The target is a DUF397 domain-containing protein from Endozoicomonas, possibly a single domain of it: MNSYFEKDSHFKKSLACPPCFNVRCVTVAISPNQEVAMRNSSDPQKTTLVFNRDEWDAFIKGVKGGDFDIR

The starting antibody Fv, numbered sequentially along each chain, is: VH: QVQLVESGPALVKPTQTLTLTCSFSGFSLTTPGILVSWIRQPPGKALEWLALINSKDEKAYSSSLKTRLTISKDTSKSQVVLTMTNMDPVDTATYYCARGYWDDTNHDLSIDLWGRGTLVTVSS VL: QPVLTQPPSASGTPGQRVTISCSGSSSDKAFYNVSWYQQVPGTAPKLLIYGNDERPSGVPDRFSGSKSATSASLAISGLQSEDEADYYCAAVVDVDNLTLVFGGGTKLTVL

Backbone model:
Amino acid sequence: MNSYFEKDSHFKKSLACPPCFNVRCVTVAISPNQEVAMRNSSDPQKTTLVFNRDEWDAFIKGVKGGDFDIR
Amino acid sequence: QVQLVESGPALVKPTQTLTLTCSFSGFSLTTPGILVSWIRQPPGKALEWLALINSKDEKAYSSSLKTRLTISKDTSKSQVVLTMTNMDPVDTATYYCARGYWDDTNHDLSIDLWGRGTLVTVSS
Amino acid sequence: QPVLTQPPSASGTPGQRVTISCSGSSSDKAFYNVSWYQQVPGTAPKLLIYGNDERPSGVPDRFSGSKSATSASLAISGLQSEDEADYYCAAVVDVDNLTLVFGGGTKLTVL
Repeated sequence: MNSYFEKDSHFKKSLACPPCFNVRCVTVAISPNQEVAMRNSSDPQKTTLVFNRDEWDAFIKGVKGGDFDIR
Repeated sequence: QVQLVESGPALVKPTQTLTLTCSFSGFSLTTPGILVSWIRQPPGKALEWLALINSKDEKAYSSSLKTRLTISKDTSKSQVVLTMTNMDPVDTATYYCARGYWDDTNHDLSIDLWGRGTLVTVSS
Repeated sequence: QPVLTQPPSASGTPGQRVTISCSGSSSDKAFYNVSWYQQVPGTAPKLLIYGNDERPSGVPDRFSGSKSATSASLAISGLQSEDEADYYCAAVVDVDNLTLVFGGGTKLTVL
């Protein structure tokens, strides 16, 4: 795994995820070499999924198009 | 400079209610992530977390003691108050007021500044 | 009830490296980021490590921390007589109720 993703401070949550004690959010880190990692903030095992730029760009395009909206 | 000071010491009889006041200076309970916590330590025993309160008046309590605990703050006086009902001799301990920081992205809670502690004795 | 388990004691000689473990109450139960505290007898605890491996200003770099999902470790290298103290780990074990738990403590003796 890219060592950039071993540091917790590199992970950020969306501004749409409000700060509070019980917040559960998707967190994302974007490395200088444009790899992207994703975590569930409530997962104490810190399972980390890593994507290349093309995979991430496609995912974001799908999200903006509503592909993953929950009804 | 930056400090927290607990009220007391106190001598309390069984069944009575304990009220402890934490007076702090050199920081304010207005910054996101900053919190004040109460922790106790019975003589010769381990630290036990009791409660905390943050700048947004969000509160958390030890699950085993939550029916007996109330935490509140007065930001204008730089004070946090802990009330503990139905005191018992097993509650005899040093009670600490402490400042902490909660990182809600990584679920990291640290207690970076501790008061000197106050002895609470519960006896008949 | 959530518990963090530490060995009740540890020892070492000056100059040696000592590690103190902290693990969840069940082998399957992970816990969140750990902080470590030093308590010299008769004094309040002092923060040594936060965020699993970060040192606050003023803590010597001979103190270090590490963590997996279910266990954590404090290492003290270059052991000194002044390191004789009680050491506690602490972590959040349940984010739904934001429950902070301290370990049972480890008494470190410097021989």

All structures and outcomes here are computed predictions, not laboratory measurements.

What happens if CDR-L1 takes VL F31K/Y32F? The variant comes out behind the starting design in the prediction. One replacement trades an aromatic ring for a positive charge and the other removes a hydroxyl. Neither design settles reliably on the target, so contacts cannot explain the difference, and the start remains the reference.

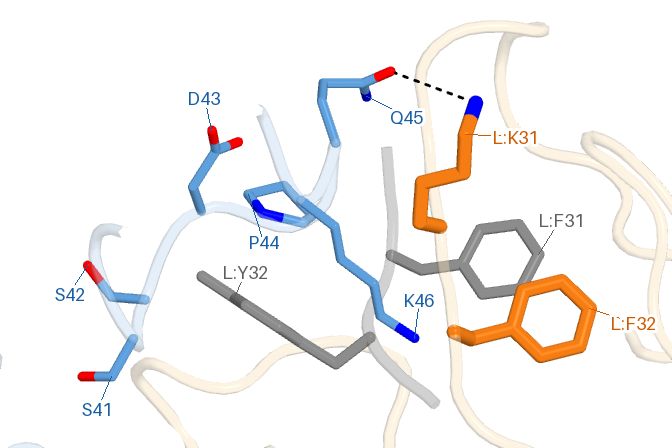
VL F31K/Y32F near target Ser41 to Lys46, with old side chains gray, new ones orange and target residues blue. Throughout, dashed lines are the polar contacts of just the one model drawn; a bond that most other predictions lack is treated as absent in the text.

What about VL F31R/N97K, which adds positive charges to CDR-L1 and CDR-L3? This is predicted to diminish binding and is dropped. Again, neither design has a dependable placement. Both variants so far swap VL Phe31 for a basic residue, but neither tests that change alone.

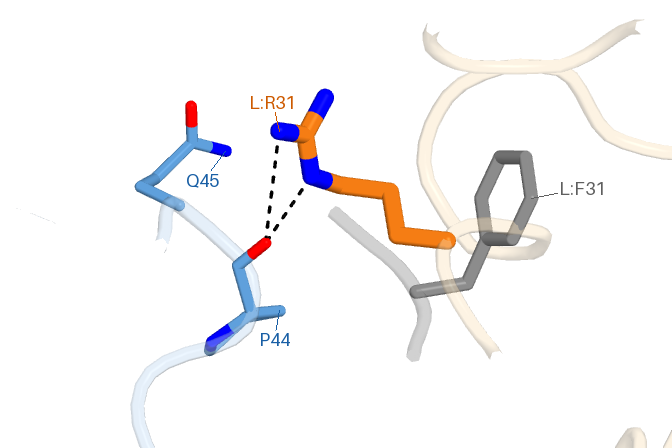
VL F31R near target Pro44 and Gln45.

How does the single replacement VH H107I fare in CDR-H3? It is computed to be favorable and becomes the reference. The Fv now takes a defined position, with VH Ile107 just brushing target Ser41. So light a contact explains little. Perhaps exchanging a polar ring for a branched hydrocarbon helps shape the loop.

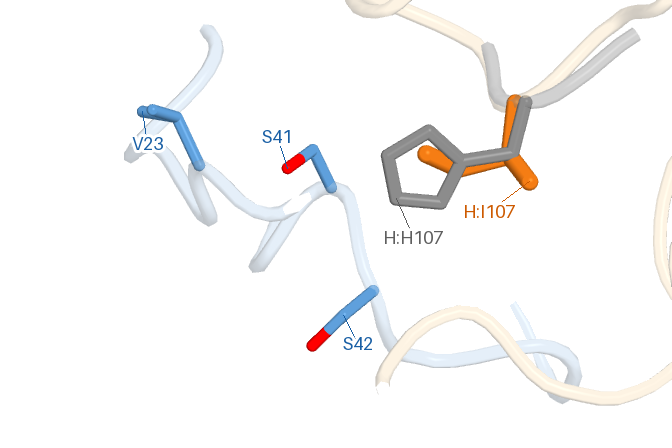
VH H107I near target Val23, Ser41 and Ser42.

What follows from VH N106G in CDR-H3 together with VL L98Y in CDR-L3? The pair comes out far behind in the prediction, with no trustworthy docking, and is discarded. In the reference, VH Asn106 rests against target Asp8 and hydrogen-bonds to its backbone, while VL Leu98 packs against target Phe21. Glycine has no side chain to offer, and tyrosine may crowd the space leucine fills. Either could be responsible.

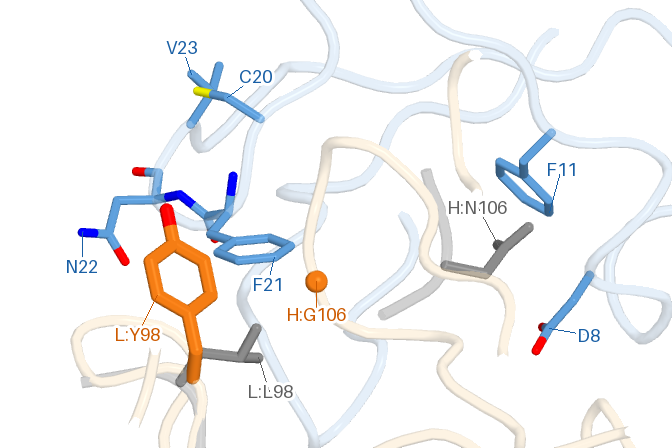
VH N106G and VL L98Y overlaid on the reference pose, near target Asp8, Phe11 and Cys20 to Val23.

And VH D104R in CDR-H3, with VL A30V/Y32P in CDR-L1? The prediction puts this variant far behind, its placement uncertain, so the reference stays. VH Asp104 forms a salt bridge with target Lys13 and lies against Pro19, so arginine would turn attraction into repulsion. VL Ala30 fits against target Pro44 and Gln45, where valine needs more room. VL Tyr32 packs against target Ser42 and Pro44 and donates a hydrogen bond to the Ser42 backbone, which proline cannot do. All are plausible causes.

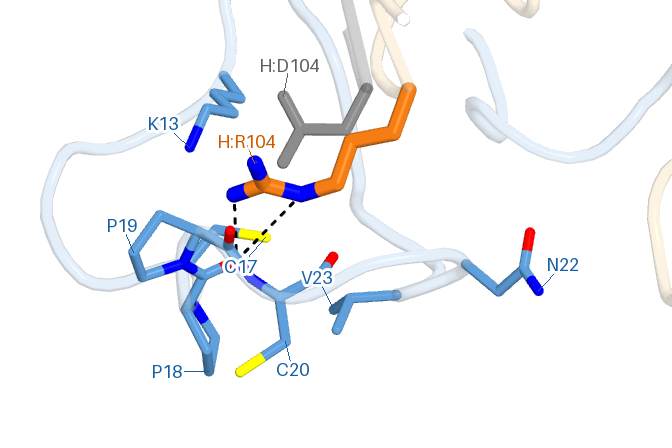
VH D104R near target Lys13, Cys17 to Cys20, Asn22 and Val23.

What does VL D96N do in CDR-L3? Predicted binding is essentially unchanged, and the replacement is not kept. The aspartate's salt bridge with target Arg24 becomes a hydrogen bond from the similarly sized asparagine, suggesting that a neutral polar partner serves about as well here.

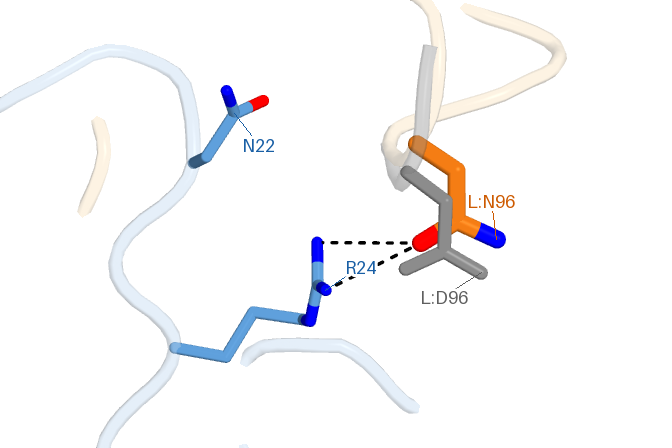
VL D96N near target Asn22 and Arg24.

Suppose CDR-H2 takes VH N54R while CDR-L2 and CDR-L3 take VL N52Y/L98R? This is computed to be strongly unfavorable, leaves the binding position unresolved, and is set aside. VH Asn54 and VL Leu98 both lie against target Phe21, and long, charged arginines may fit poorly around that ring. VL Asn52 only grazes target Asp8 and Lys46, but tyrosine adds considerable bulk there.

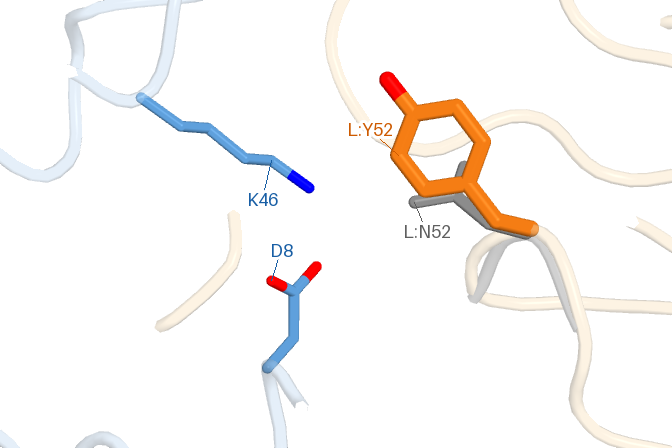
VL N52Y overlaid on the reference pose, near target Asp8 and Lys46.

How about VH G100A/T105V in CDR-H3, plus VL K29Y in CDR-L1? The variant comes out level in the prediction, so the reference holds. VH Thr105 packs against target Lys12 and Thr27. Valine, similar in shape but nonpolar, keeps those contacts and adds Phe11 and Lys13. The other positions make no lasting target contact before or after. Broader packing brings no net gain in this combination.

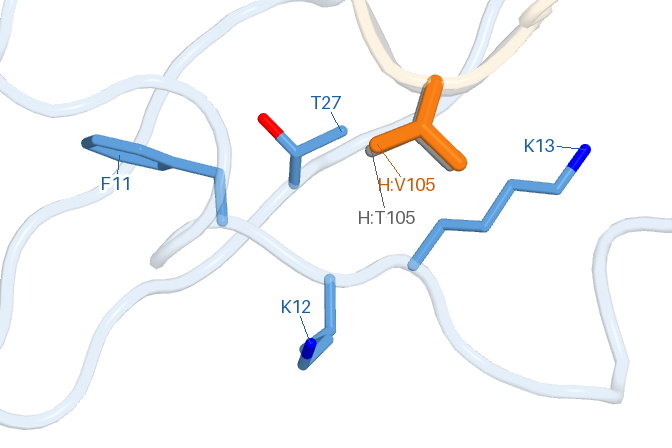
VH T105V near target Phe11, Lys12, Lys13 and Thr27.

What if that valine comes in different company, as VH P32S/T105V with VL N33D? The set is predicted to boost binding and becomes the reference. VH Val105 packs against target Phe11, Lys13 and Thr27. In CDR-H1, VH Ser32 skims target Pro19, where the proline made no regular contact. In CDR-L1, VL Asn33's hydrogen bonds to target Asp8 and Lys46 give way to a salt bridge with Lys46, though the new aspartate also sits near the like-charged Asp8. The bridge may outweigh that repulsion, but no replacement can be credited alone.

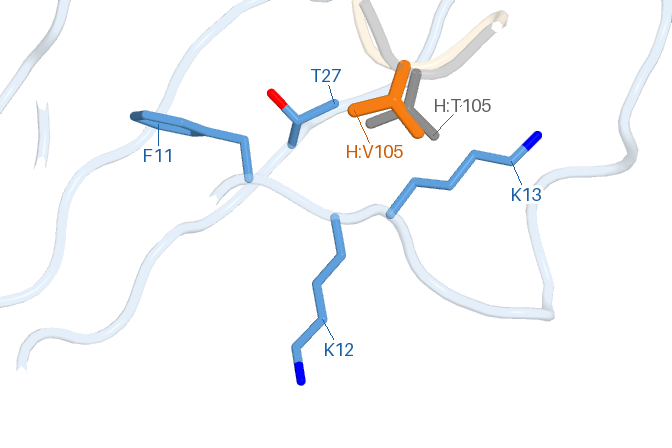
VH T105V beside target Phe11 to Lys13 and Thr27.

Where do VH I107L in CDR-H3 and VL D33T in CDR-L1 lead? They are predicted to diminish binding sharply, with no reliable complex, and are not retained. Threonine relieves the repulsion from target Asp8 but gives up the salt bridge to Lys46. VH Ile107 makes only glancing contact with target Ser41, yet leucine branches differently and could alter the loop. The two effects cannot be separated.

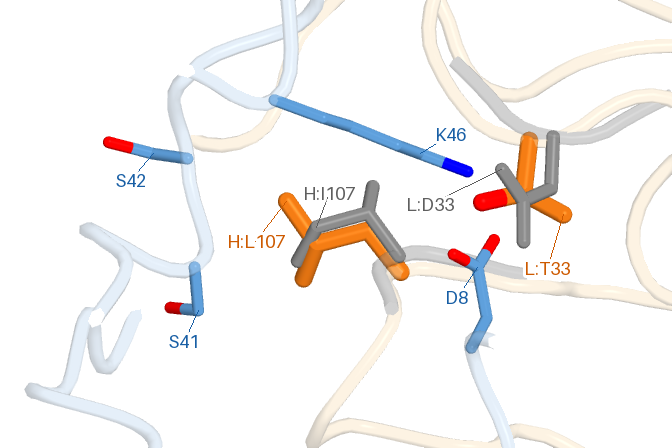
VH I107L and VL D33T near target Asp8, Ser41, Ser42 and Lys46.

What comes of VH K56L/D104P, in CDR-H2 and CDR-H3? The variant comes out ahead in the prediction and takes over as the reference. VH Pro104 gives up the salt bridge to target Lys13 but packs against both Lys13 and Pro19. VH Leu56 loses the lysine's faint contact with target Pro19, while nearby VH Glu58 gains a hydrogen bond to the target Phe21 backbone. The salt bridge is thus dispensable in this setting, perhaps because proline fits snugly and stiffens the loop.

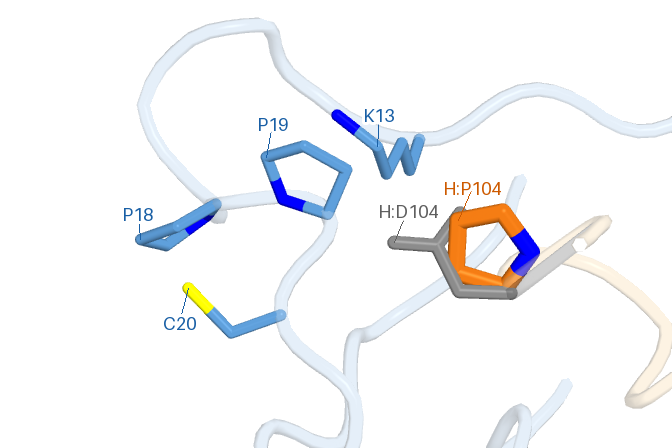
VH D104P near target Lys13, Pro18, Pro19 and Cys20.

What of VH L56H in CDR-H2, with VL V34A/V95N in CDR-L1 and CDR-L3? These are computed to be favorable and are carried forward. None of the new side chains touches the target consistently, and VL Val95's marginal contacts with target Phe21, Arg24 and Ser42 disappear. Elsewhere, VH Ile107 now packs against target Arg24. The benefit may be indirect, through how the loops sit.

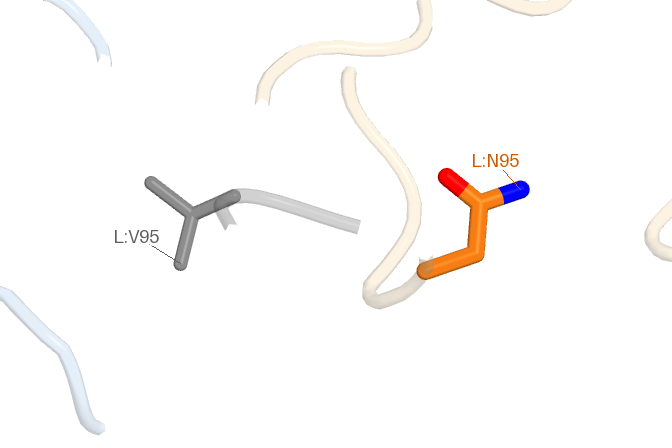
VL V95N with the old binder overlaid on the new pose, and no target residue close enough to draw.

How do VH N54V in CDR-H2 and VL Y32R in CDR-L1 perform? Together they are predicted to boost binding, giving a new reference. VH Val54 keeps the asparagine's contact with target Phe21, and its nonpolar surface plausibly suits the ring better. VH Ala60 joins that cluster as VH Leu35 leaves it, and VH Asn106 gains packing against target Asp8. VL Arg32 keeps the tyrosine's contact with target Pro44 but hydrogen-bonds to the backbone of Ser41 instead of Ser42. The pair gains even though this arginine lies near the positively charged target Arg24.

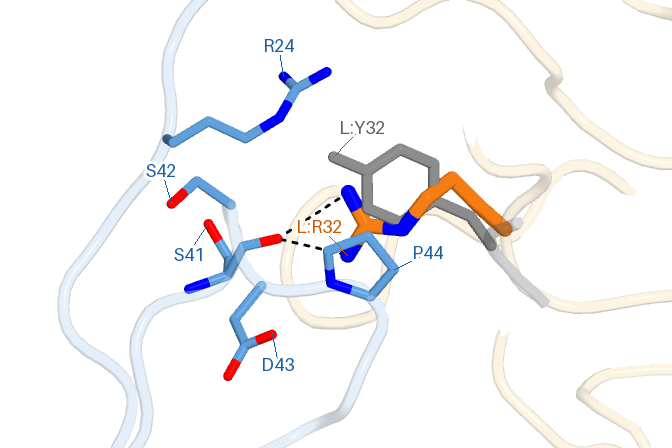
VL Y32R near target Arg24 and Ser41 to Pro44.

What is the effect of VH K59R in CDR-H2 with VL N52D in CDR-L2? The variant falls far behind in the prediction, loses its defined placement, and is dropped. VH Lys59 only just reaches target Phe21, and VL Asn52 lightly meets target Asp8 and Lys46. Another negative charge near Asp8, alongside VL Asp33, could be costly, but these slight contacts do not account well for so large a loss.

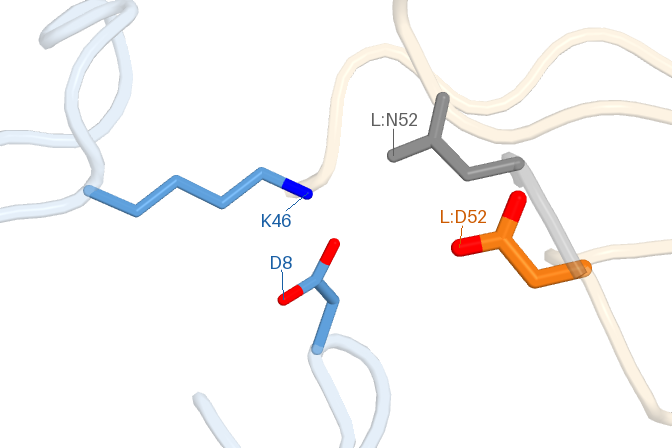
VL N52D near target Asp8 and Lys46.

And what about VH H56F/E58L in CDR-H2, with VL R32H in CDR-L1? This is computed to be highly unfavorable, with no dependable docking, so the reference stands. VH Glu58 packs against target Cys20 and Phe21 and hydrogen-bonds to the Phe21 backbone, a bond leucine's side chain cannot make. VH His56, by now grazing target Pro19 and Cys20, becomes larger and nonpolar. At VL position 32, histidine may be too short to copy arginine's contacts with target Ser41 and Pro44.

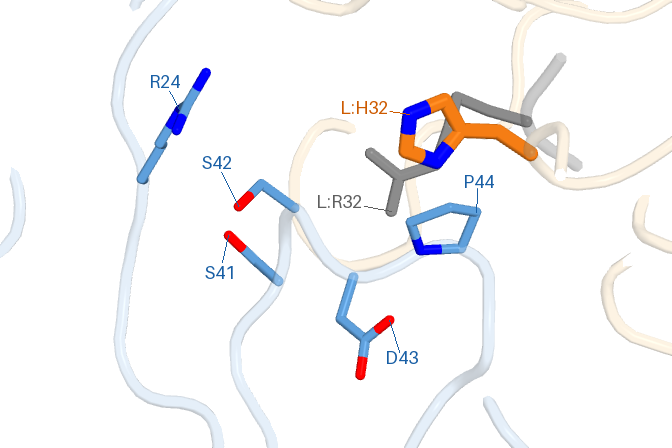
VL R32H near target Arg24 and Ser41 to Pro44.

The best design overall carries VH P32S/N54V/K56H/D104P/T105V/H107I and VL Y32R/N33D/V34A/V95N. It comes out far ahead of the start in the prediction, with a confidently modelled interface: VH: QVQLVESGPALVKPTQTLTLTCSFSGFSLTTSGILVSWIRQPPGKALEWLALIVSHDEKAYSSSLKTRLTISKDTSKSQVVLTMTNMDPVDTATYYCARGYWDPVNIDLSIDLWGRGTLVTVSS VL: QPVLTQPPSASGTPGQRVTISCSGSSSDKAFRDASWYQQVPGTAPKLLIYGNDERPSGVPDRFSGSKSATSASLAISGLQSEDEADYYCAAVVDNDNLTLVFGGGTKLTVL

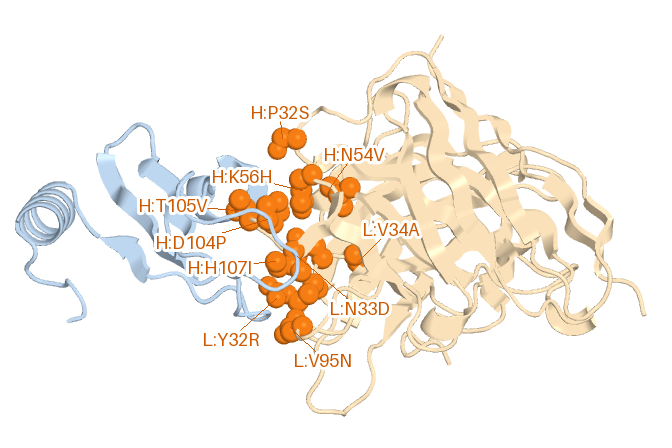
The final complex, with the target pale blue, the binder pale orange and side chains that differ from the start as orange spheres.

So what does this target want? The predictions favor a largely nonpolar cradle for target Phe21, formed by VH Leu52, Val54, Ala60 and Trp102 and VL Leu98. VH Glu58 and Trp102 add hydrogen bonds to the target backbone at Phe21 and Pro19. In CDR-H3 they favor compact nonpolar side chains: VH Pro104 against target Lys13 and Pro19, VH Val105 against Phe11 to Lys13 and Thr27, and VH Ile107 against Arg24. Between these, polar VH Asn106 bonds to the target Asp8 backbone.

On the light chain, they favor the small VL Ala30 and Ala69 against target Pro44 and Gln45, and a long hydrogen-bond donor, VL Arg32, reaching the target Ser41 backbone. Acidic VL Asp33 and Glu54 pair with target Lys46 and Lys7.

The predictions argue against added bulk or positive charge around target Phe21, a positive charge facing target Lys13, tyrosine or aspartate at VL position 52, and removing the side chains that bond to the target backbone. These cautions come from combined replacements, so each remains an inference.